A nanobody against a YlxR family protein from Micrococcales

The starting design was a nanobody that lay against its target, a YlxR family protein from Micrococcales, mainly through a long CDR3. Nothing here was measured: the structures and all effects on binding are computed predictions.

Target sequence: MRTCVGCRRRDSQSNLLRVVRTSSGRLQADVRHCMPGRGAWLHPDRACLASALRRGGFSRSFRGEADASGLEDQIMFDAPAVSVGNNAREQPESRSDT

Starting nanobody: QVQLQESGGGLVQAGGSLRLSCAASGNISSVNAMGWYRQAPGKERELVASISSGGSTNYADSVKGRFTISRDNAKNTVYLQMNSLKPEDTAVYYCAALHVIPPGRGGPSVLVLDYWGQGTQVTVSS

Modelled complex:
Amino acid sequence: MRTCVGCRRRDSQSNLLRVVRTSSGRLQADVRHCMPGRGAWLHPDRACLASALRRGGFSRSFRGEADASGLEDQIMFDAPAVSVGNNAREQPESRSDT
Amino acid sequence: QVQLQESGGGLVQAGGSLRLSCAASGNISSVNAMGWYRQAPGKERELVASISSGGSTNYADSVKGRFTISRDNAKNTVYLQMNSLKPEDTAVYYCAALHVIPPGRGGPSVLVLDYWGQGTQVTVSS
């Protein structure tokens, strides 16, 4: 369980986006949860990102400068629904008997 | 960490076709979608097409029926076939490795740009 820096509610790490600060002070999303260092955690929605930016949630979490411009460019909301890795369609297309 | 190599851009007459390619290499295990953006001067960046690891495709309304995204999983390469090109398709086209976050409460998906390339210019003359 981690606390979202936007809404400050606890949630499973699987529902949260990990955000890290690089040595230059720029924030970036760590979608693989594998980058070293301190992480901030954020619900991947507009409201939580906007709240985190407005309230200085990243600067507080990283105890210093946190440049969110790259993070904002990295995240696209309102994308069409897409199937990832589980074939939400009726059948896999991995084989054909013809 | 992830390298994207784009090719296939250029100058073409209106009504013509181009095929863009983008090969991904490096640490791609968490890349669950790939796609193409474009940006024309003075315009906002537009997602043109995406294809997930599960094979789902999505297109911007402005390109539906003209553009086709496909992939070769063995080569970790995506292609954008662009047919019936119009002058308004003129832009720099960027390949992107994307991470798709499914909607949590019936909202839309969120895409996170993991990596993107240097871009390739597509110019369509009238």
């Amino acid at each position: 369980m981690r606390t979202c820096v936007g809404c400050r509610r606890r949630d499973s790490q699987s529902n949260l986006l990990r955000v890290v600060r690089t040595s230059s002070g720029r924030l970036q999303a760590d979608v693989r949860h594998c980058m070293p260092g301190r992480g901030a955690w954020l619900h991947p929605d507009r409201a939580c990102l906007a709240s985190a930016l407005r309230r200085g949630g990243f600067s507080r979490s990283f105890r210093g400068e946190a440049d969110a411009s790259g993070l904002e460019d990295q995240i696209m909301f309102d994308a069409p629904a897409v199937s990832v890795g589980n074939n939400a369609r009726e059948q896999p297309e991995s084989r054909s008997d013809t | 960490q992830v390298q994207l190599q784009e090719s296939g851009g250029g100058l073409v007459q209106a009504g013509g076709s181009l095929r863009l390619s983008c090969a991904a290499s490096g640490n791609i295990s968490s890349v669950n979608a790939m796609g193409w953006y474009r940006q024309a001067p003075g315009k906002e960046r537009e997602l043109v097409a995406s294809i997930s690891s599960g094979g789902s495709t999505n297109y911007a309304d402005s390109v539906k029926g003209r553009f086709t995204i496909s992939r070769d999983n063995a080569k970790n390469t995506v292609y954008l076939q662009m047919n019936s090109l119009k002058p308004e398709d003129t832009a720099v086209y960027y390949c992107a490795a994307l991470h798709v976050i499914p909607p949590g409460r019936g909202g839309p998906s969120v895409l996170v740009l993991d990596y993107w390339g240097q871009g390739t210019q597509v110019t369509v003359s009238s």

Numbering runs sequentially along each chain, with no antibody scheme, and residues are the nanobody's unless assigned to the target. CDR3 ran alongside the target chain, with S109, L111 and L113 making main-chain hydrogen bonds to target A79, M76 and Q74, respectively. V110 rested on target F77, I101 on target P44, and H99 and V112 on target V31. S30, D114 and Y115 gathered around target R32. Framework Y37 and R45 reached target M76 and D73, while CDR2 lay along target P80 to V84. Each mutant was made from the best design so far, the parent, and compared with it.

The first mutant was P103->R, at a CDR3 proline with no lasting hold on the target. The change was predicted to be tolerated, with no real gain, and the parent stayed. The pose shifted and the arginine hydrogen bonded to the backbone of target P44, perhaps earning only enough to pay for a more flexible loop.

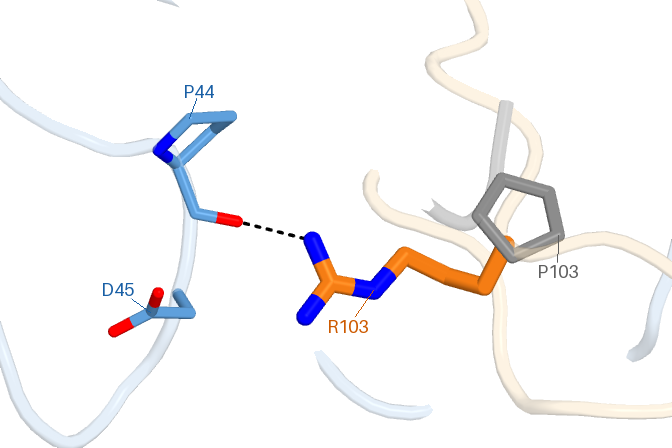
P103->R near target P44 and D45, with the old side chain gray, the new one orange and target residues blue. The close-ups each come from a single predicted structure, whose polar contacts are dashed; a bond that most other predictions lack is treated as absent in the text.

Next came S56->A and S109->N. S56 in CDR2 had grazed target S83, and S109 had paired its backbone with target A79. Predicted affinity was about the same, and neither change was kept. In a shifted pose, N109 lost that pairing and both new residues only brushed the target, suggesting that neither serine was essential here.

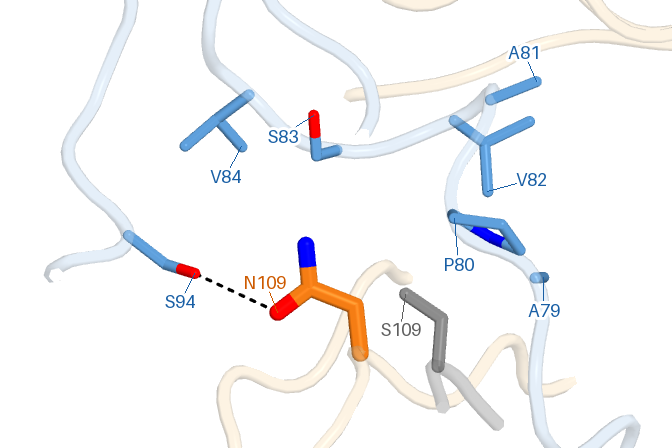
S109->N beside target A79 to V84.

P108->R was combined with L113->F. The proline had rested against target D78, and the leucine against target Q74 and M76. This mutant was predicted to bind better and became the parent. R108 formed a salt bridge with target D78, while F113 kept the leucine's contacts. The new charge pair is the likelier source of the gain, though the changes were not separated. Elsewhere H99 gained contact with target R32, S30 and D114 lost their bonds to it, and Y37 came off target M76.

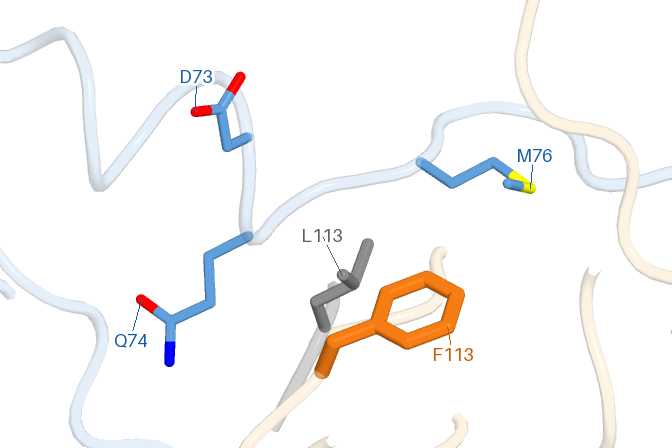
L113->F with target D73, Q74 and M76.

R105->K and F113->Y altered an arginine with no settled partner and the ring lying on target Q74 and M76. Predicted affinity decreased sharply, and the pair was dropped. No reliable pose emerged, so contacts cannot explain the loss. A hydroxyl may be unwelcome at position 113, but the lysine cannot be cleared.

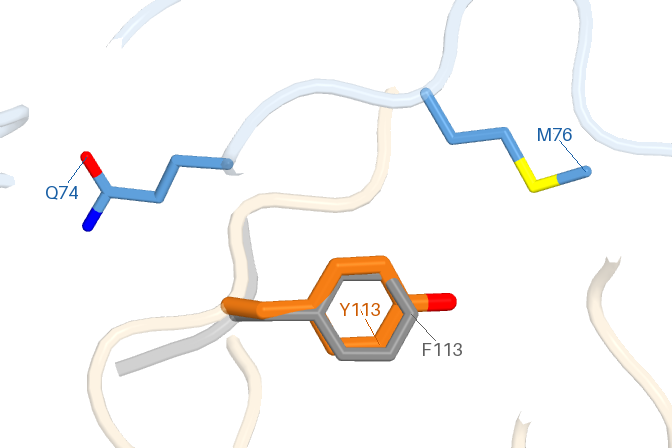
F113->Y with target Q74 and M76.

Another mutant carried S56->T, S109->Y and V110->Y. In this parent S56 was free of the target, S109 touched it lightly around target F77 to A79, and V110 sat against target P44 and F77. The set was predicted to be severely damaging and was discarded. The complex could not be placed with confidence. Adjacent tyrosines might crowd a segment that runs so close to the target.

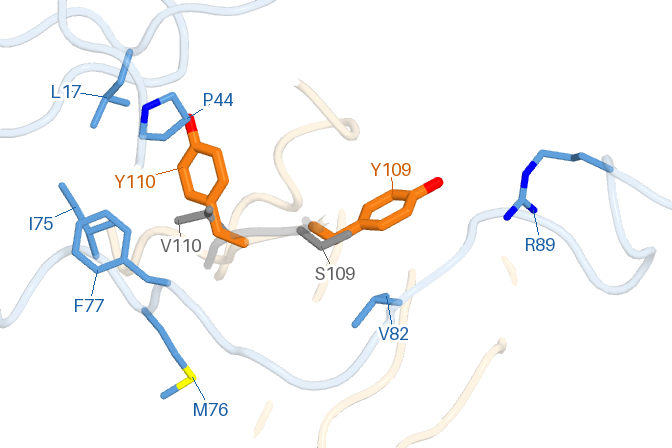
S109->Y and V110->Y amid target residues including L17, P44, M76 and F77.

V31->D in the nanobody's CDR1 and G104->K in CDR3 put charges at positions that had made no consistent contact. Predicted affinity increased, and both were carried forward. The pose adjusted, with D31 forming a salt bridge to target R32 and K104 lying against target N15 and hydrogen bonding to it. Each gave an idle position a complementary polar partner, so either or both could account for the gain.

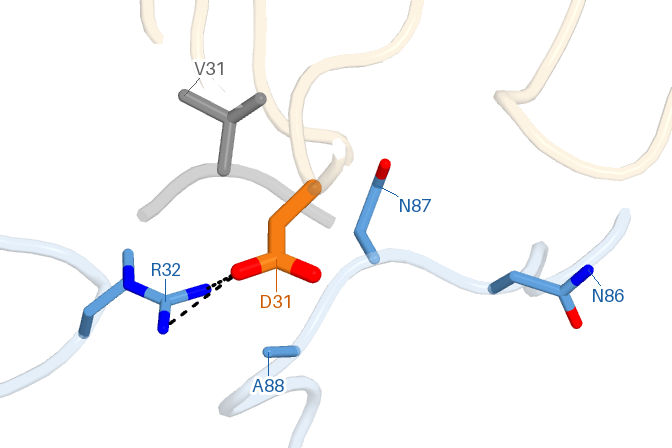
The nanobody's V31->D with target R32, N86, N87 and A88.

L111->Y was made alone. The leucine had paired its backbone with target M76 and leaned on target M76 and A79. The change was predicted to be advantageous and entered the parent. Tyrosine preserved the pairing and the contact with target M76, and also reached target D78 with packing and a hydrogen bond. A broad ring with a polar tip plausibly suits a methionine lying near an aspartate. As the pose moved, framework E44 gained a salt bridge to target R46, although K104 lost its bond to target N15 and S109 its bond to target A79.

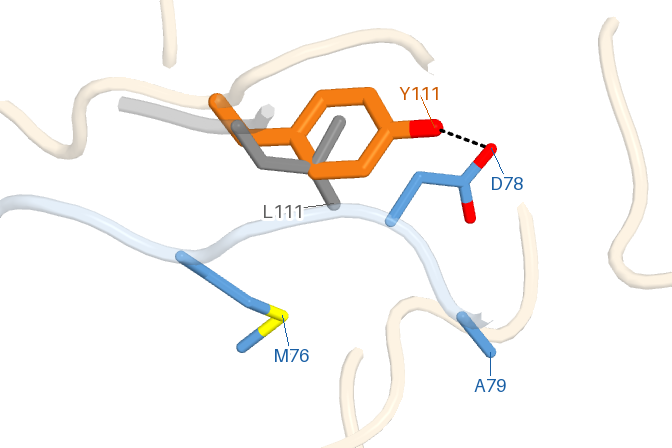
L111->Y with target M76, D78 and A79.

R108->G, V110->N and F113->Y then replaced the arginine bridging to target D78, the valine on target P44 and F77, and the ring on target Q74 and M76. The mutant was predicted to bind far worse and went no further. It gave no trustworthy pose. Losing a charge pair while making nonpolar contacts more polar could well be costly, but the blame cannot be divided.

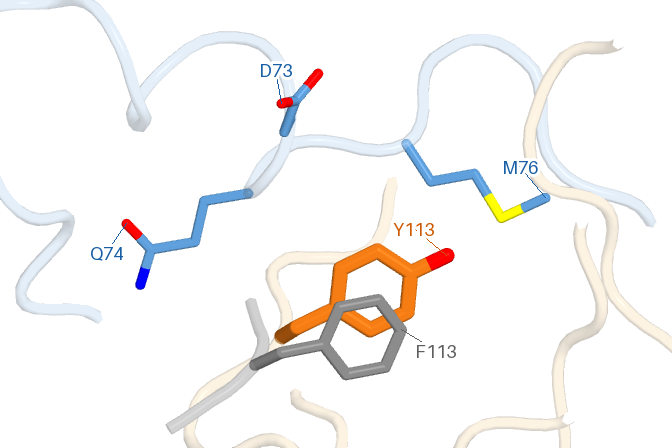
F113->Y beside target D73, Q74 and M76.

S29->A, I101->F and Y111->S came together. S29 had hydrogen bonded to target R32, I101 had touched target P44, and Y111 had covered target M76 and D78. There was a large decrease in predicted affinity, so the parent stood. In a shifted pose F101 spread over target N15, L16, L17 and P44, but A29 lost contact and S111 kept only its backbone bond. The salt bridges from D31 to target R32 and from E44 to target R46 also went. Whatever the phenylalanine added apparently could not cover those losses.

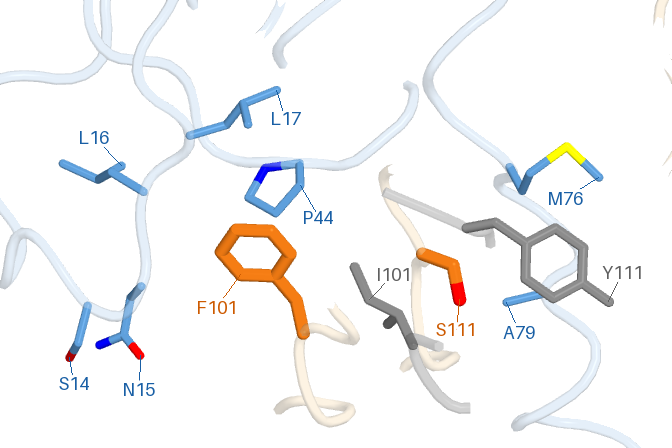
I101->F and Y111->S near target S14 to L17, P44, M76 and A79, with the parent laid onto the new pose.

D31->W, S109->N and V112->P replaced the acid paired with target R32, a serine now backbone-bonded to target D78, and the valine touching target V31. Together they were predicted to be highly damaging, and none was kept. With no dependable pose, the reasons are guesses: tryptophan cannot make the salt bridge, and proline could distort the main chain between the paired residues 111 and 113. The asparagine, tolerated earlier, is the weaker suspect.

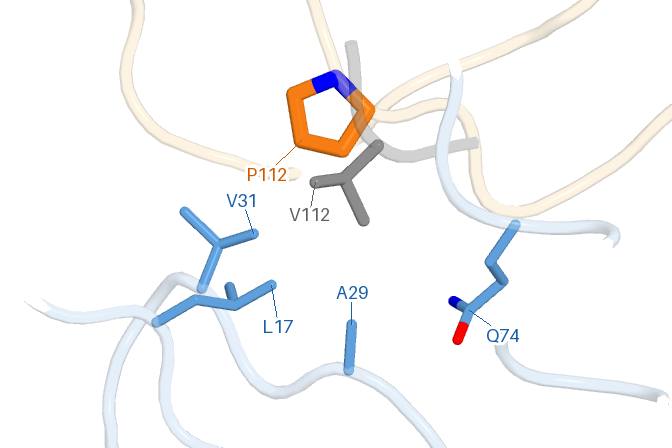
V112->P near target L17, A29, V31 and Q74, with the mutant laid onto the parent's pose.

F113->D exchanged only the ring on target Q74 and M76. Predicted affinity decreased steeply, and phenylalanine stayed. There was no convincing pose to inspect, but the effect belongs to this position. A short carboxylate probably pays heavily for shedding water where a nonpolar side chain had packed.

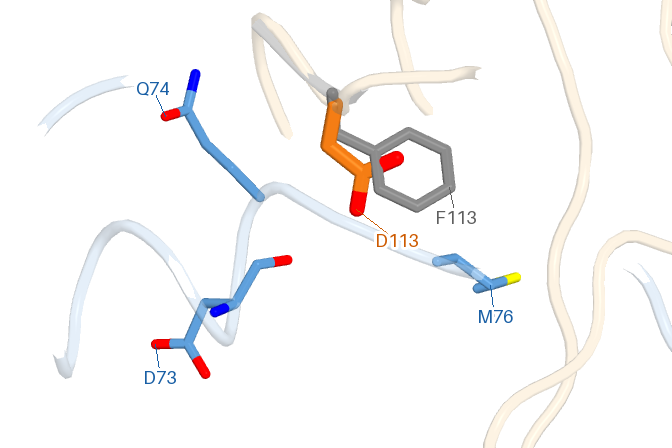
F113->D near target D73, Q74 and M76, with the mutant laid onto the parent's pose.

S29->D, V112->I and F113->L changed the serine bonded to target R32, the valine on target V31, and again the ring on target Q74 and M76. This combination was predicted to bind better and became the parent. D29 joined D31 in salt bridging to target R32, and I112 reached target L17 and I75 as well as target V31. L113 held on to target Q74 but no longer packed against target M76. Better charge matching and a fuller hydrophobic patch are both plausible causes, though neither was isolated.

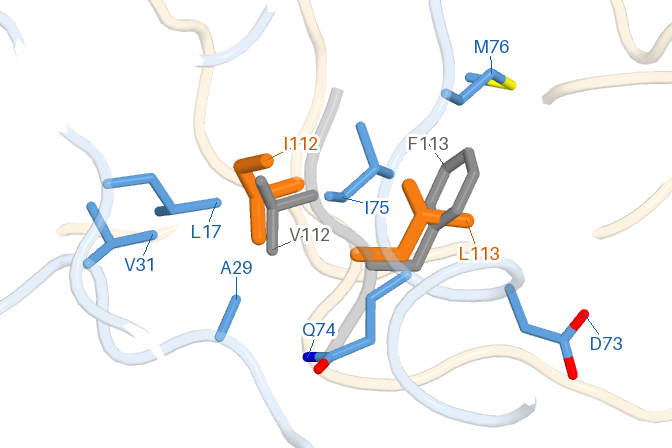
V112->I and F113->L with target L17, A29, V31 and D73 to M76.

L113->N put a polar side chain of similar size in place of the leucine on target Q74. It was predicted to bind worse, and leucine was retained. Asparagine kept those contacts and added a hydrogen bond to the backbone of target Q74, but framework R45 lost its bonds to the backbone of target E72, D73 and I75. As with aspartate, polarity seemed to suit this site poorly, here perhaps by unsettling the neighbouring framework contact.

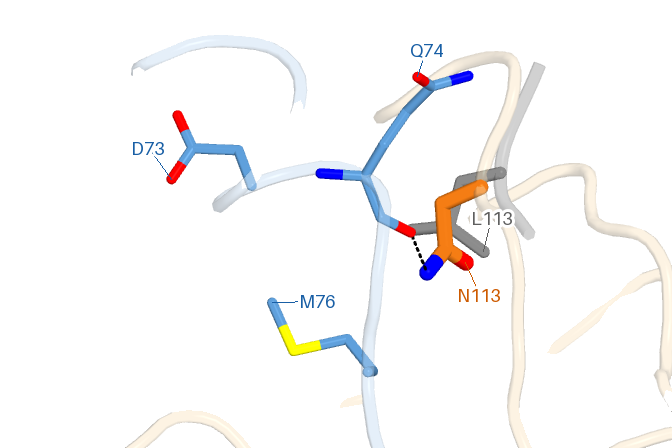
L113->N with target D73, Q74 and M76.

D31->G and L113->Y altered an acid bridging to target R32 and the same leucine on target Q74. The pair was predicted to be very damaging and was set aside. G31 scarcely reached target R32. Y113 kept the backbone bonds and touched target M76, while framework L47 lost that methionine and R108 loosened at target D78 and A79. The missing salt bridge may have mattered, and so may competition between the tyrosine and L47.

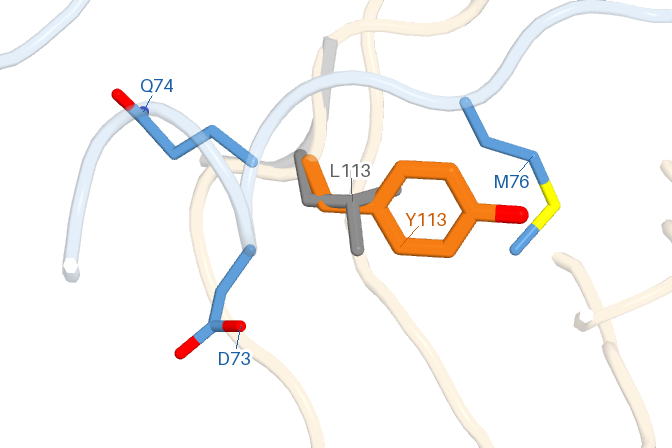
L113->Y with target D73, Q74 and M76.

R108->K, S109->A and D114->T followed. R108 had engaged target D78 and the backbone of target A79, S109 had paired with target D78, and D114 had only skimmed target Q74. Predicted affinity decreased greatly, leaving the parent in place. K108 touched target D78 without a salt bridge, A109 paired with target A79 instead, and T114 met target V31. The shifted pose gained CDR2 contacts but lost the bridges from D29 to target R32 and from E44 to target R46. Lysine may not reproduce arginine's hydrogen-bonding geometry, though any of the changes could have moved the loop.

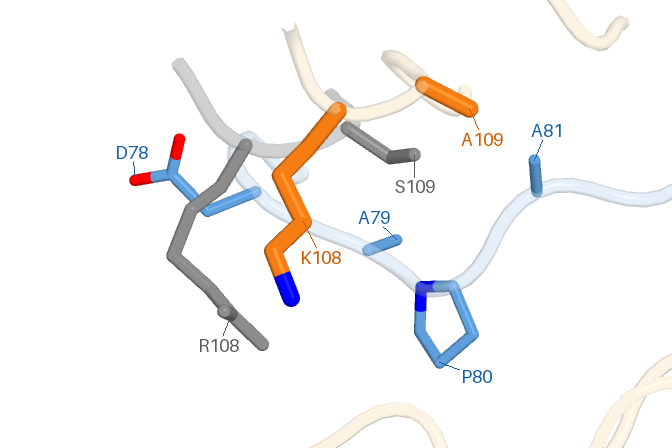
R108->K and S109->A along target D78 to A81, with the parent laid onto the new pose.

Y111->Q, on its own, replaced the ring lying across target M76 and D78. The mutant was predicted to bind much worse, so tyrosine remained. Glutamine held the backbone bond but none of the packing. L47 also left target M76, and R45 lost its bonds to target E72 and I75. Since Y111 had no hydrogen bond to target D78 in this parent, its value probably lay mostly in the ring's surface.

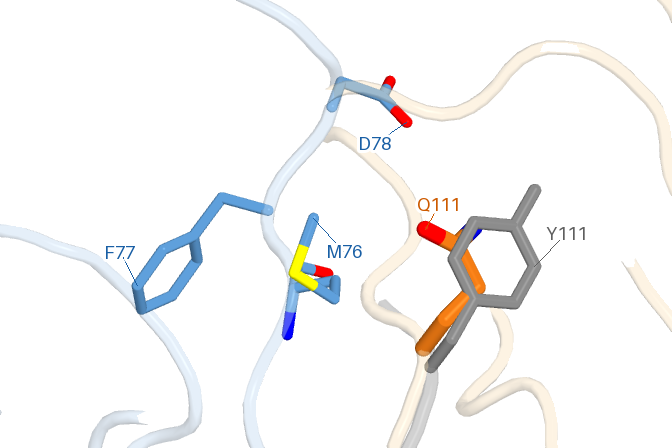
Y111->Q with target M76, F77 and D78.

H99->R, Y111->L and L113->F changed the histidine on target V31, the tyrosine on target M76 and D78, and the leucine on target Q74. They were predicted to be strongly damaging and were not adopted. R99 brought its positive charge close to target R32, L111 touched target M76 and A79, and F113 regained target M76. The pose moved and R108 lost its salt bridge to target D78. Repulsion is a likely contributor, as is undoing the tyrosine that had been favored over leucine before.

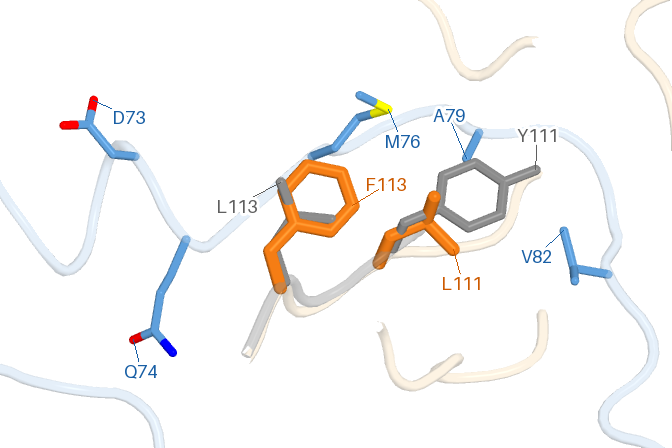
Y111->L and L113->F near target Q74, M76 and A79, with the parent laid onto the new pose.

N32->G, Y111->R and D114->G involved a CDR1 asparagine with no regular target contact, the tyrosine on target M76 and D78, and the aspartate grazing target Q74. This mutant was predicted to bind far worse, and the parent was unchanged. Its pose was too uncertain to read. Losing the ring would fit the other results at 111, and the glycines may also have loosened the loops.

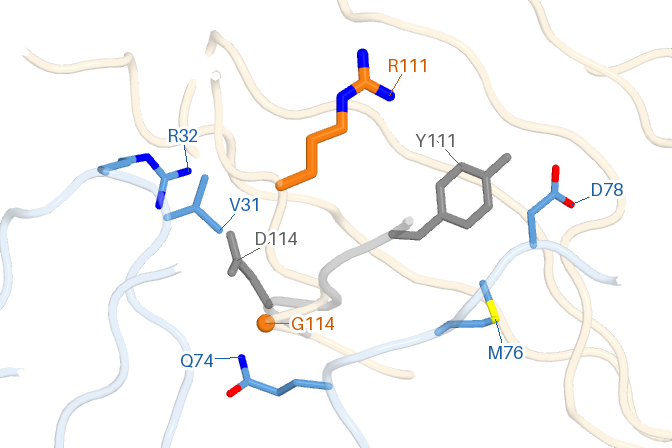
Y111->R and D114->G near target V31, R32, Q74, M76 and D78, with the mutant laid onto the parent's pose.

The best design overall was the parent formed by S29->D, V112->I and F113->L. Relative to the start it carried S29->D, V31->D, G104->K, P108->R, L111->Y and V112->I, with position 113 back at leucine. It was predicted to bind far better than the starting nanobody, through a confidently modelled interface.

Final nanobody: QVQLQESGGGLVQAGGSLRLSCAASGNIDSDNAMGWYRQAPGKERELVASISSGGSTNYADSVKGRFTISRDNAKNTVYLQMNSLKPEDTAVYYCAALHVIPPKRGGRSVYILDYWGQGTQVTVSS

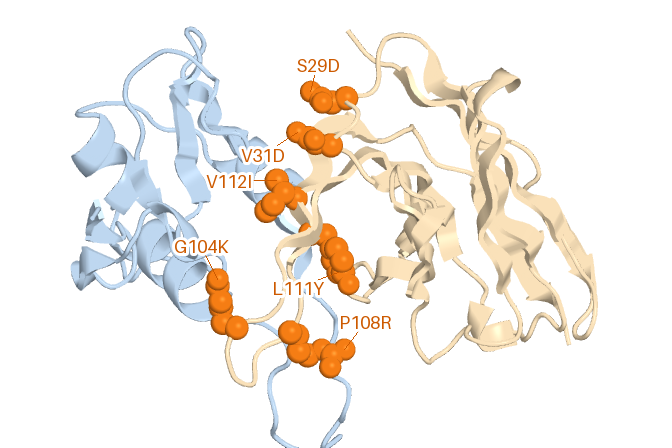
The whole final complex, with the target pale blue, the nanobody pale orange and side chains that differ from the start as orange spheres.

For this target, the predictions favor a CDR3 whose backbone at 109, 111 and 113 pairs with target D78, M76 and Q74. The firmest side-chain preferences, each backed by single changes, are tyrosine at 111, across target M76 and D78, and a nonpolar residue at 113, where leucine and phenylalanine both served. Support from combined changes extends to isoleucine at 112 against target L17, V31 and I75, arginine at 108 for target D78, acids at 29 and 31 for target R32, and lysine at 104 for target N15. The best model also kept nonpolar I101 and V110 on target P44, and used the framework, with Y37 and L47 on target M76, R45 on the nearby target backbone and E44 opposite target R46.

The predictions argue against giving up the ring at 111 or placing aspartate or asparagine at 113. Less certainly, since these came only in combinations, they disfavor tyrosine at 113, proline at 112, bulky or polar replacements at 110, and positive charge beside target R32. An added hydrogen bond or wider packing at one spot was not enough to raise predicted affinity when established contacts were lost elsewhere.